# Binder design against dUTP diphosphatase

Target sequence: MINIKVKEIRPGSLPERHGDWIDLKAGMTVKYNKGDFLMIPLGVAMKLPQEYEGHLLPRSSTFKKYKILLVNSTGIIDNAYCGNGDEWQFPALAMEDGVIKKGDRIAQFRVVPVMKSVKFSIREDLGSKDRGGFGSTGV

Starting binder: DRRERALARVRELLRIIRNPRDRRTLLILQYFFQNNHHVSEEEYRAIMELLDEILERFEERQRAANS

Co-folded model of the target and the binder:
């Protein structure tokens, strides 16, 4: 079981698990115009276990309902982002005028194991046959 | 592909657009396409419409400057 410590920065913003993903809510109502850049607070700070990082995405319905783009693509949340004031955010570009109401589930996240330590062993010969595919001769 | 074409279009507009707000939007979209390898059809269409509007505003400013 993965244990995540959660601080509810804004009332009513606790994460909700729906299937394989955990939903996050808009921590405040935001009215926007086309072309606006938004930093939508998600109302929580979280301390992820040291072995994990957070992956933040929009929900599949988010663009259709609100016409906002998550501008960081997949939001990678480092496990060092774990202070009481380290509120999770949804950086968005508004593609149309609209409104997001406090409590609207606009984002989802998962936790993913961080990469283990990497060592490079330099070799002149990898000991394997070429697969080919990069401009191979023989045509 | 359509991602690379969109990115090329954004870069082309950045060469000519001087309006600060439009430049900010273009820089955000440049970053978006640089870091997103999968963009839905709906997202792509909305972005293309916004780029068309930015270009149209620029062209209108050019016509006004020449009158």
């Amino acid at each position: 079981m993965i244990n995540i410590k959660v601080k509810e920065i804004r009332p009513g913003s606790l994460p909700e698990r729906h299937g394989d993903w955990i939903d996050l809510k808009a921590g405040m109502t935001v009215k926007y115009n086309k072309g606006d850049f938004l930093m939508i607070p998600l109302g929580v700070a979280m301390k992820l276990p040291q072995e994990y990082e957070g992956h933040l995405l929009p929900r599949s319905s988010t663009f259709k309902k609100y016409k906002i783009l998550l501008v960081n693509s997949t939001g990678i949340i480092d496990n060092a982002y774990c202070g009481n004031g380290d509120e999770w955010q949804f950086p968005a570009l508004a593609m149309e005028d609209g409104v997001i109401k406090k409590g609207d589930r606009i984002a989802q996240f998962r936790v993913v194991p961080v990469m283990k330590s990497v060592k490079f062993s330099i070799r002149e010969d990898l000991g394997s046959k070429d697969r080919g595919g990069f401009g191979s001769t023989g045509v | 592909d359509r991602r690379e074409r969109a990115l090329a279009r954004v870069r082309e507009l950045l060469r000519i657009i001087r309006n600060p707000r439009d430049r900010r939007t273009l820089l955000i979209l440049q970053y978006f396409f640089q870091n997103n390898h999968h963009v839905s059809e709906e997202e792509y269409r909305a972005i293309m419409e916004l780029l068309d509007e930015i270009l149209e505003r620029f062209e209108e400013r050019q016509r006004a400057a020449n009158s």

All structures and effects described here are predicted by computation, and none has been measured in an experiment.

## Step 1: Asn35Tyr

Q: Asn35, in the binder's second helix, only grazes the target's Ser73. Does Asn35Tyr do anything to predicted binding?

A: Yes, it greatly weakens it, and the starting design remains the baseline, the best so far. No reliable bound arrangement emerges. Perhaps the large ring cannot fit beside this target loop.

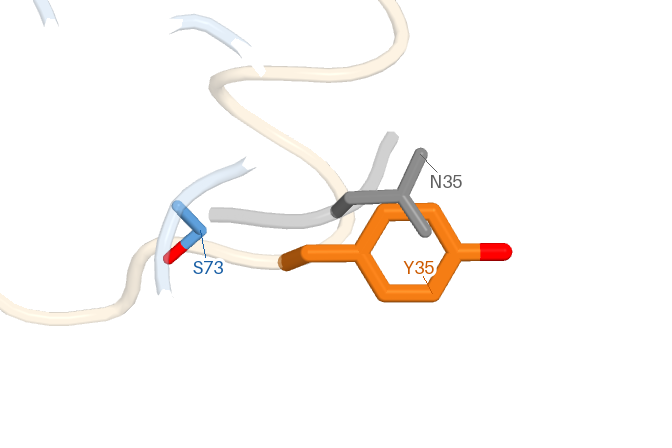
Asn35Tyr near the target's Ser73, with the old side chain gray, the new one orange and target residues blue. Dashes in these pictures mark polar contacts in a single prediction; the text counts only contacts that most of the models share.

## Step 2: Glu49Asp

Q: Glu49, in the binder's third helix, makes no lasting contact with the target. What is the predicted binding outcome of Glu49Asp?

A: Improved binding, so this becomes the baseline. Asp49 forms a salt bridge with the target's Lys34, probably because the shorter side chain holds its negative charge in a better place. The gain comes even though the binder's Arg21 loses a hydrogen bond to that lysine's backbone and Ile47 loses contact with the target's Met95.

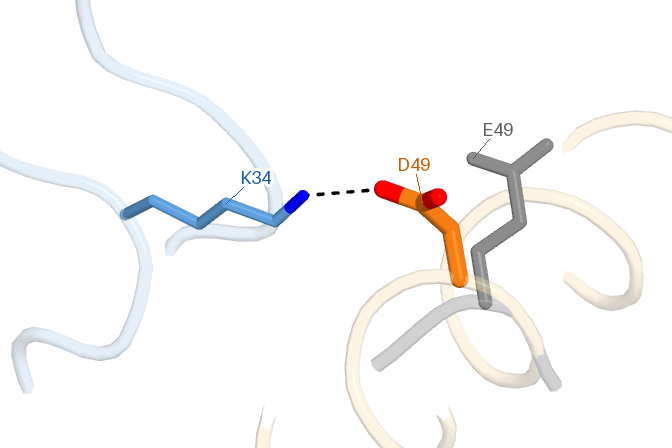
Glu49Asp beside the target's Lys34.

## Step 3: Ala46Gln

Q: The binder's Ala46, in helix 3, rests against the target's Met95. Does Ala46Gln reduce predicted affinity?

A: Yes, sharply, and the replacement is dropped. The binder can no longer be placed with confidence. Alanine likely lets the helix lie close to the target, leaving little room for a longer side chain.

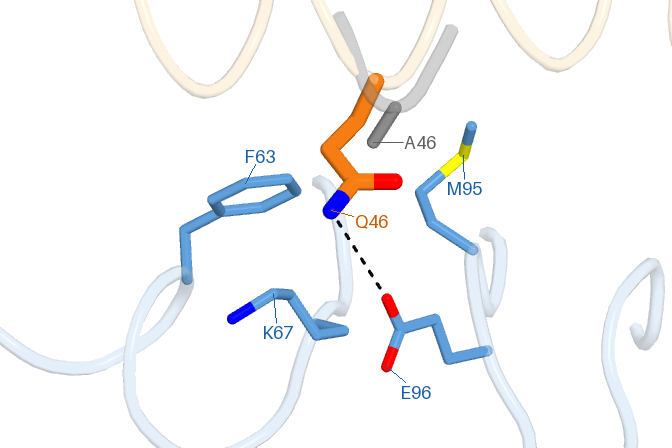
Ala46Gln among the target's Phe63, Lys67, Met95 and Glu96.

## Step 4: Phe32Leu, Ala46Val, Glu53Gln

Q: The binder's Phe32, in helix 2, lies against the target's Leu69. In helix 3, Ala46 meets the target's Met95, while Glu53 touches and forms a salt bridge with its Lys34. Do Phe32Leu, Ala46Val and Glu53Gln together affect predicted binding?

A: Yes, they weaken it severely, so the baseline stands. No dependable complex results. Losing an aromatic ring, crowding position 46 and removing a charge are all plausible causes that this step cannot separate.

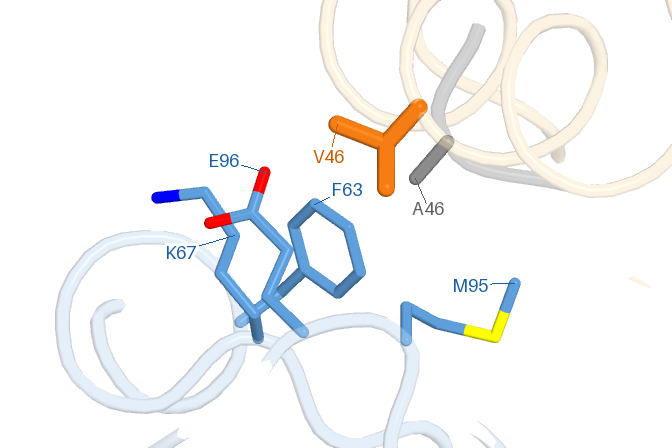
Ala46Val with the target's Phe63, Lys67, Met95 and Glu96.

## Step 5: Ile47Thr

Q: Ile47, in the binder's helix 3, contacts the target's Leu69. How would you characterise predicted binding after Ile47Thr?

A: Badly impaired, and isoleucine stays. Thr47 loses Leu69 and only brushes the target's Met95. The binder's Ile28 and Leu29 pick up contacts with the target's Leu93 and Met95, respectively, without making up the loss. A smaller, polar side chain probably covers this hydrophobic patch poorly.

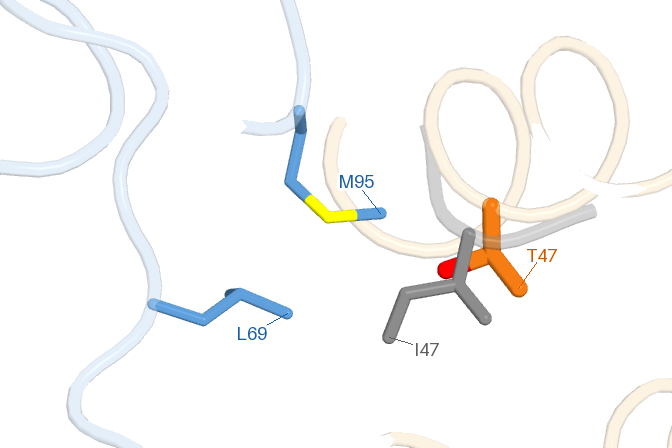
Ile47Thr near the target's Leu69 and Met95.

## Step 6: Leu50Val

Q: The binder's Leu50, in helix 3, leans on the target's Lys34 and Met95. Does Leu50Val lower predicted affinity?

A: Yes, it lowers it, and leucine is retained. Val50 keeps Met95 but no longer reaches Lys34, although the Arg21 and Ile47 contacts lost in step 2 return. Leucine's extra length seems useful for spanning both target side chains, and valine is also less suited to a helix.

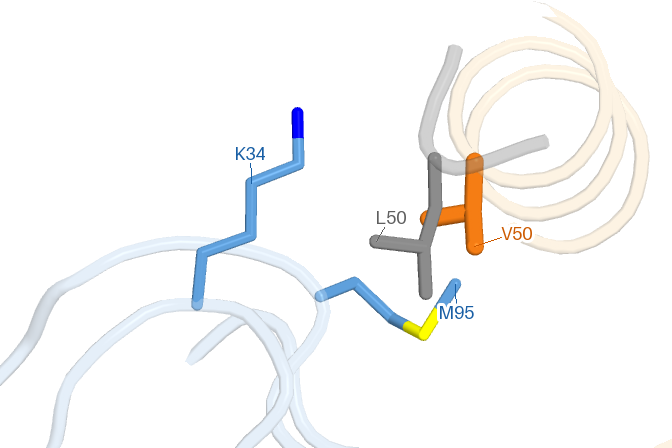
Leu50Val with the target's Lys34 and Met95.

## Step 7: Leu29Ala

Q: Leu29, in the binder's helix 2, sits against the target's Leu93. Does Leu29Ala make any difference to predicted binding?

A: Yes, it makes it much weaker, so the baseline is unchanged. The complex cannot be modelled convincingly. Cutting leucine back to a methyl group probably leaves a gap in the hydrophobic contact and may also loosen the binder's own fold.

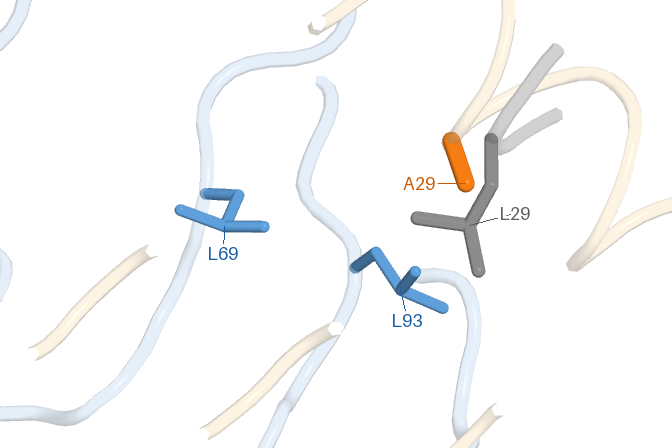
Leu29Ala near the target's Leu69 and Leu93.

## Step 8: Thr25Val

Q: The binder's Thr25, in helix 2, lightly touches the target's Gly35 and Leu93. Characterise the predicted binding outcome of Thr25Val.

A: Essentially unchanged binding, and threonine stays. Val25 makes the same faint contacts. The binder's Ile28 gains the target's Leu93, and Tyr31 its Val71, with no clear benefit. Threonine and valine are similar in shape, so the hydroxyl appears to matter little here.

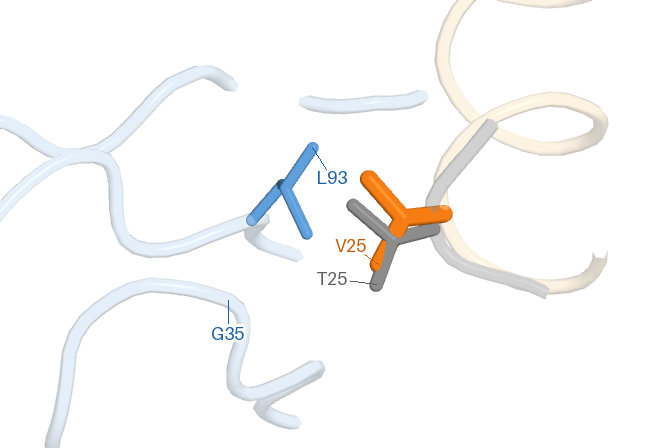
Thr25Val beside the target's Gly35 and Leu93.

## Step 9: Arg21Lys, Ile28Leu

Q: In the binder's helix 2, Arg21 forms a salt bridge with the target's Asp36, and Ile28 contacts its Phe37 and Val71. Do Arg21Lys and Ile28Leu reduce predicted affinity?

A: No, they raise it, and both enter the baseline. Leu28 keeps those contacts and also reaches the target's Asn72, while the binder's Ile47 regains the target's Met95. Lys21 gives up the salt bridge and merely skims the target's Gly35 and Asp36. Leucine's different branching may fit this surface better, but neither replacement is tested alone.

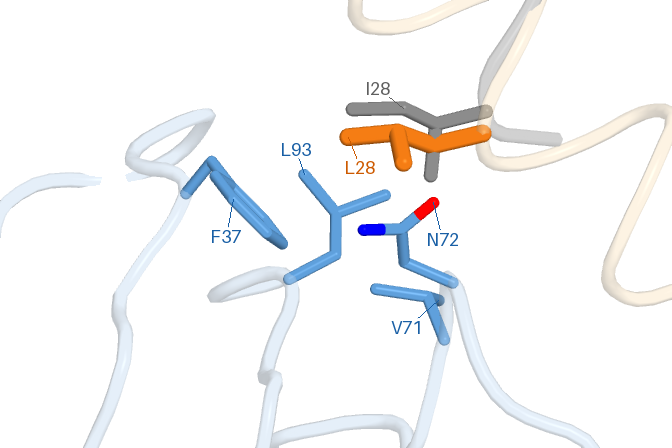
Ile28Leu among the target's Phe37, Val71, Asn72 and Leu93.

## Step 10: Arg24Gln, Tyr31Leu, Glu53Asp

Q: In the binder's helix 2, Arg24 grazes the target's Phe37, and Tyr31 lies on its Asn72 and Ser73. Glu53, in helix 3, touches and pairs with the target's Lys34. Do Arg24Gln, Tyr31Leu and Glu53Asp do anything to predicted binding?

A: Yes, they strengthen it, and all three are carried forward. Gln24 still grazes Phe37, Leu31 keeps Asn72 but leaves Ser73, and Asp53 preserves the salt bridge. The binder's Asn35 now hydrogen-bonds to the backbone of the target's Ser73 and rests on its Thr74. Removing the tyrosine ring may let this loop settle closer, though the credit belongs to the set.

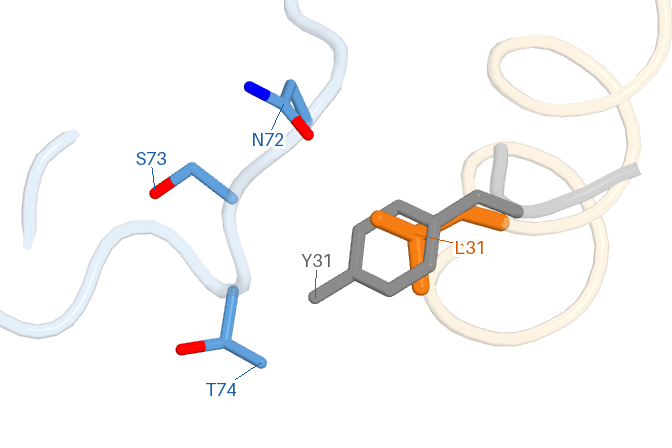
Tyr31Leu beside the target's Asn72, Ser73 and Thr74.

## Step 11: Gln24Glu

Q: The binder's Gln24, in helix 2, has only a glancing contact with the target's Phe37. What binding outcome is predicted for Gln24Glu?

A: About the same binding, so the baseline keeps glutamine. Glu24 touches Phe37 just as lightly. The position is probably exposed enough to take a negative charge at little cost.

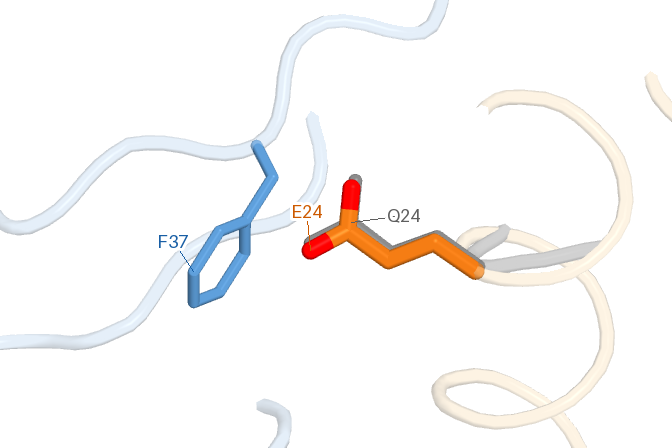
Gln24Glu near the target's Phe37.

## Step 12: Arg2Glu, His38Tyr, Asp52Arg

Q: The binder's Arg2 in helix 1, His38 in a loop and Asp52 in helix 3 have no persistent target contacts. Do Arg2Glu, His38Tyr and Asp52Arg reduce predicted affinity?

A: No, they leave it about as it is, and none is adopted. The new side chains do not engage the target either, which likely explains why even charge reversals are tolerated.

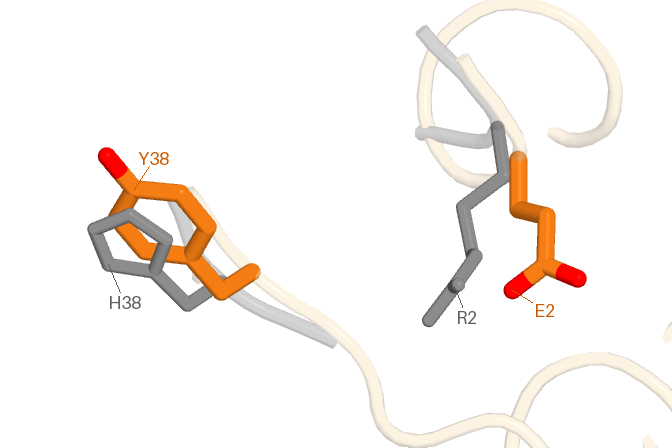
Arg2Glu and His38Tyr, with no target residue close enough to be drawn.

## Step 13: Lys21Gln, Leu28Gln, Leu31Ser

Q: In the baseline's helix 2, Lys21 now hydrogen-bonds to the backbone of the target's Gly35. Leu28 contacts the target's Phe37, Val71 and Asn72, and Leu31 also meets Asn72. Do Lys21Gln, Leu28Gln and Leu31Ser change predicted binding?

A: Yes, they weaken it greatly and are discarded. Gln21 and Ser31 lose hold of the target. Gln28 keeps Phe37 and hydrogen-bonds to Asn72 but loses Val71, and the binder's Asp49 loses its salt bridge to the target's Lys34. The new hydrogen bond apparently cannot repay the lost contacts, although no single replacement can be blamed.

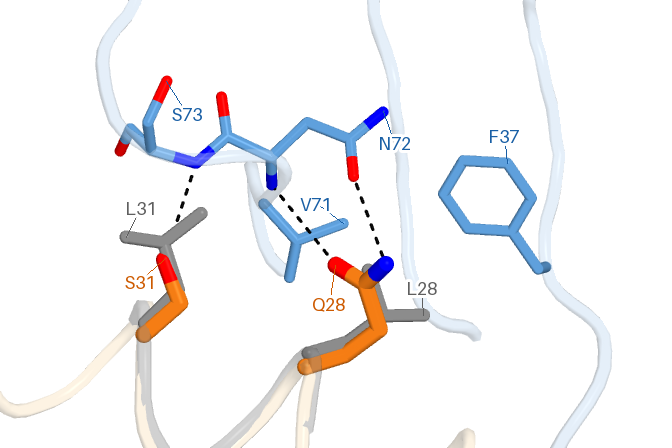
Leu28Gln and Leu31Ser with the target's Phe37, Val71, Asn72 and Ser73.

## Step 14: Asn19His, Leu31Ile, His37Pro

Q: The binder's loop residues Asn19 and His37 make no sustained target contact, while Leu31 in helix 2 touches the target's Asn72. Characterise predicted binding with Asn19His, Leu31Ile and His37Pro.

A: Practically unchanged, and the baseline holds. Ile31 maintains the Asn72 contact, and neither new loop residue engages the target. A medium-sized hydrophobic side chain seems sufficient at position 31, whichever way it branches.

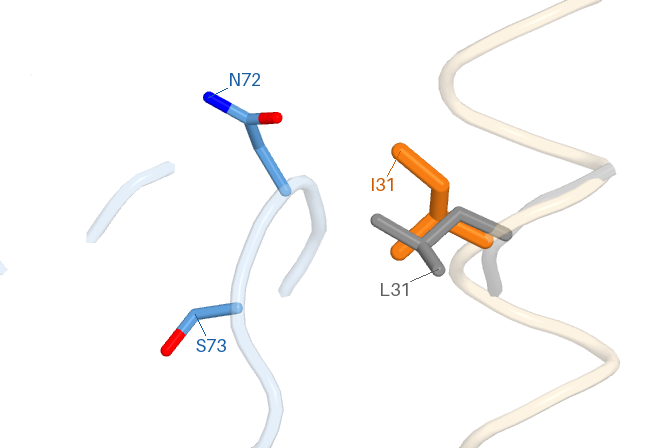
Leu31Ile beside the target's Asn72 and Ser73.

## Step 15: Asp1Ser, Asn35Asp, Glu43Gln

Q: The binder's terminal Asp1 has no stable target contact. Asn35, in helix 2, hydrogen-bonds to the target's Ser73 backbone and touches its Thr74, while Glu43, in helix 3, lies against its Phe63 and Leu69. Do Asp1Ser, Asn35Asp and Glu43Gln lower predicted affinity?

A: No, it stays much the same, and they are not kept. Ser1 remains out of contact. Gln43 retains both partners, suggesting that shape matters more than charge there. Asp35 keeps Thr74 but loses the hydrogen bond, and the binder's Leu31 slips off the target's Asn72. The contacts do not explain why these losses cost so little.

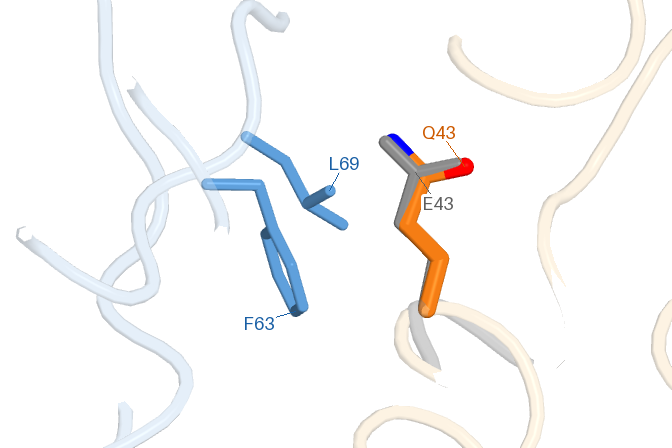
Glu43Gln against the target's Phe63 and Leu69.

## Step 16: Leu28Tyr

Q: The binder's Leu28, in helix 2, nestles against the target's Phe37, Val71 and Asn72. Does Leu28Tyr have any effect on predicted binding?

A: Yes, it weakens it, and leucine remains. Tyr28 touches the same residues, so the contacts alone do not account for the decline. The bulkier ring with its polar hydroxyl may fit less comfortably.

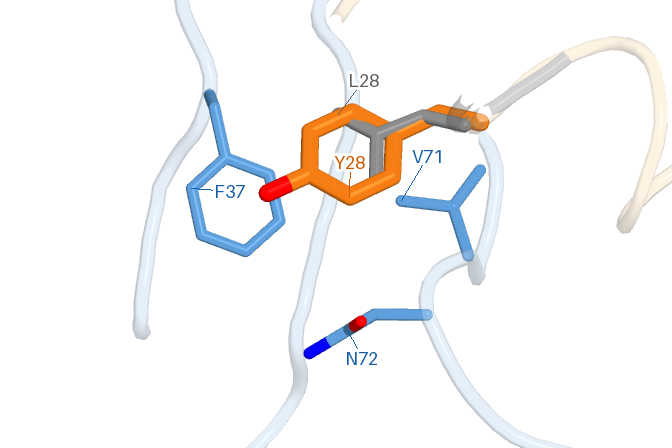
Leu28Tyr with the target's Phe37, Val71 and Asn72.

## Step 17: Glu42Leu, Leu50Tyr

Q: In the binder's helix 3, Glu42 touches the target's Phe63 and forms salt bridges with its Lys64 and Lys67. Leu50 spans the target's Lys34 and Met95. What is the predicted binding outcome of Glu42Leu with Leu50Tyr?

A: Severely impaired binding, so the baseline stands. No trustworthy binding arrangement is found. Leucine cannot form salt bridges, and tyrosine may overcrowd position 50. Either could be responsible, or both.

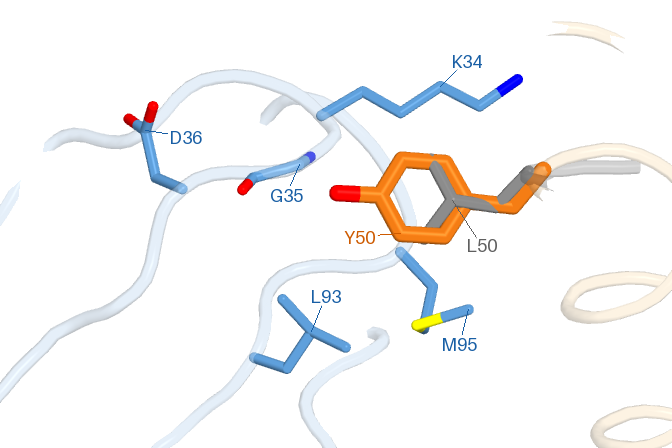
Leu50Tyr laid onto the earlier design's pose, near the target's Lys34, Gly35, Asp36, Leu93 and Met95.

## The resulting design

The best design overall comes from step 10 and carries Arg21Lys, Arg24Gln, Ile28Leu, Tyr31Leu, Glu49Asp and Glu53Asp. It is predicted to bind far better than the starting binder, through a confidently modelled interface.

Final binder: DRRERALARVRELLRIIRNPKDRQTLLLLQLFFQNNHHVSEEEYRAIMDLLDDILERFEERQRAANS

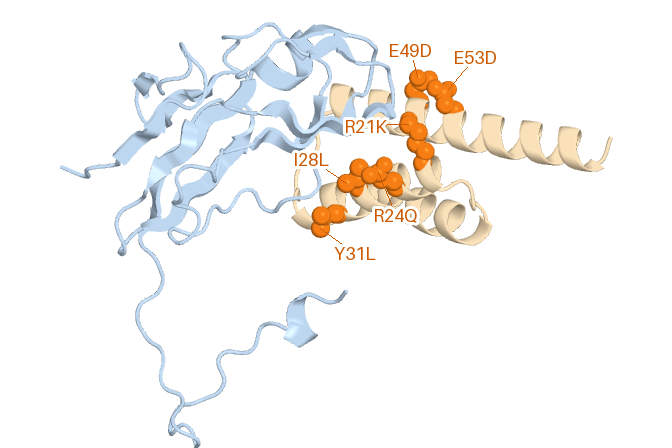
The whole final complex, with the target pale blue, the binder pale orange and side chains that differ from the start as orange spheres.

## What this target wants from a binder

The predictions favor hydrophobic side chains of well-matched size over the target's Phe37, Leu69, Val71, Leu93 and Met95. The binder's helix 2 supplies Leu28, Leu29 and Phe32, and helix 3 supplies Ile47, Leu50 and the small Ala46. Along the target's loop from Asn72 to Thr74, leucine or isoleucine suits binder position 31, and a compact polar residue suits 35.

Around this core, the predictions favor acidic residues facing the target's lysines: Asp49 and Asp53 toward Lys34, and Glu42 toward Lys64 and Lys67. Of these, only Asp49 is tested alone. Binder position 43 takes glutamate or glutamine against the target's Phe63 and Leu69, and the tested positions away from the interface appear permissive.

The predictions disfavor shrinking binder positions 29, 47 or 50, enlarging 46, and placing tyrosine at 28 or 35. Combined replacements also caution, less conclusively, against making 28 and 31 polar or removing the negative charges that face the target's lysines.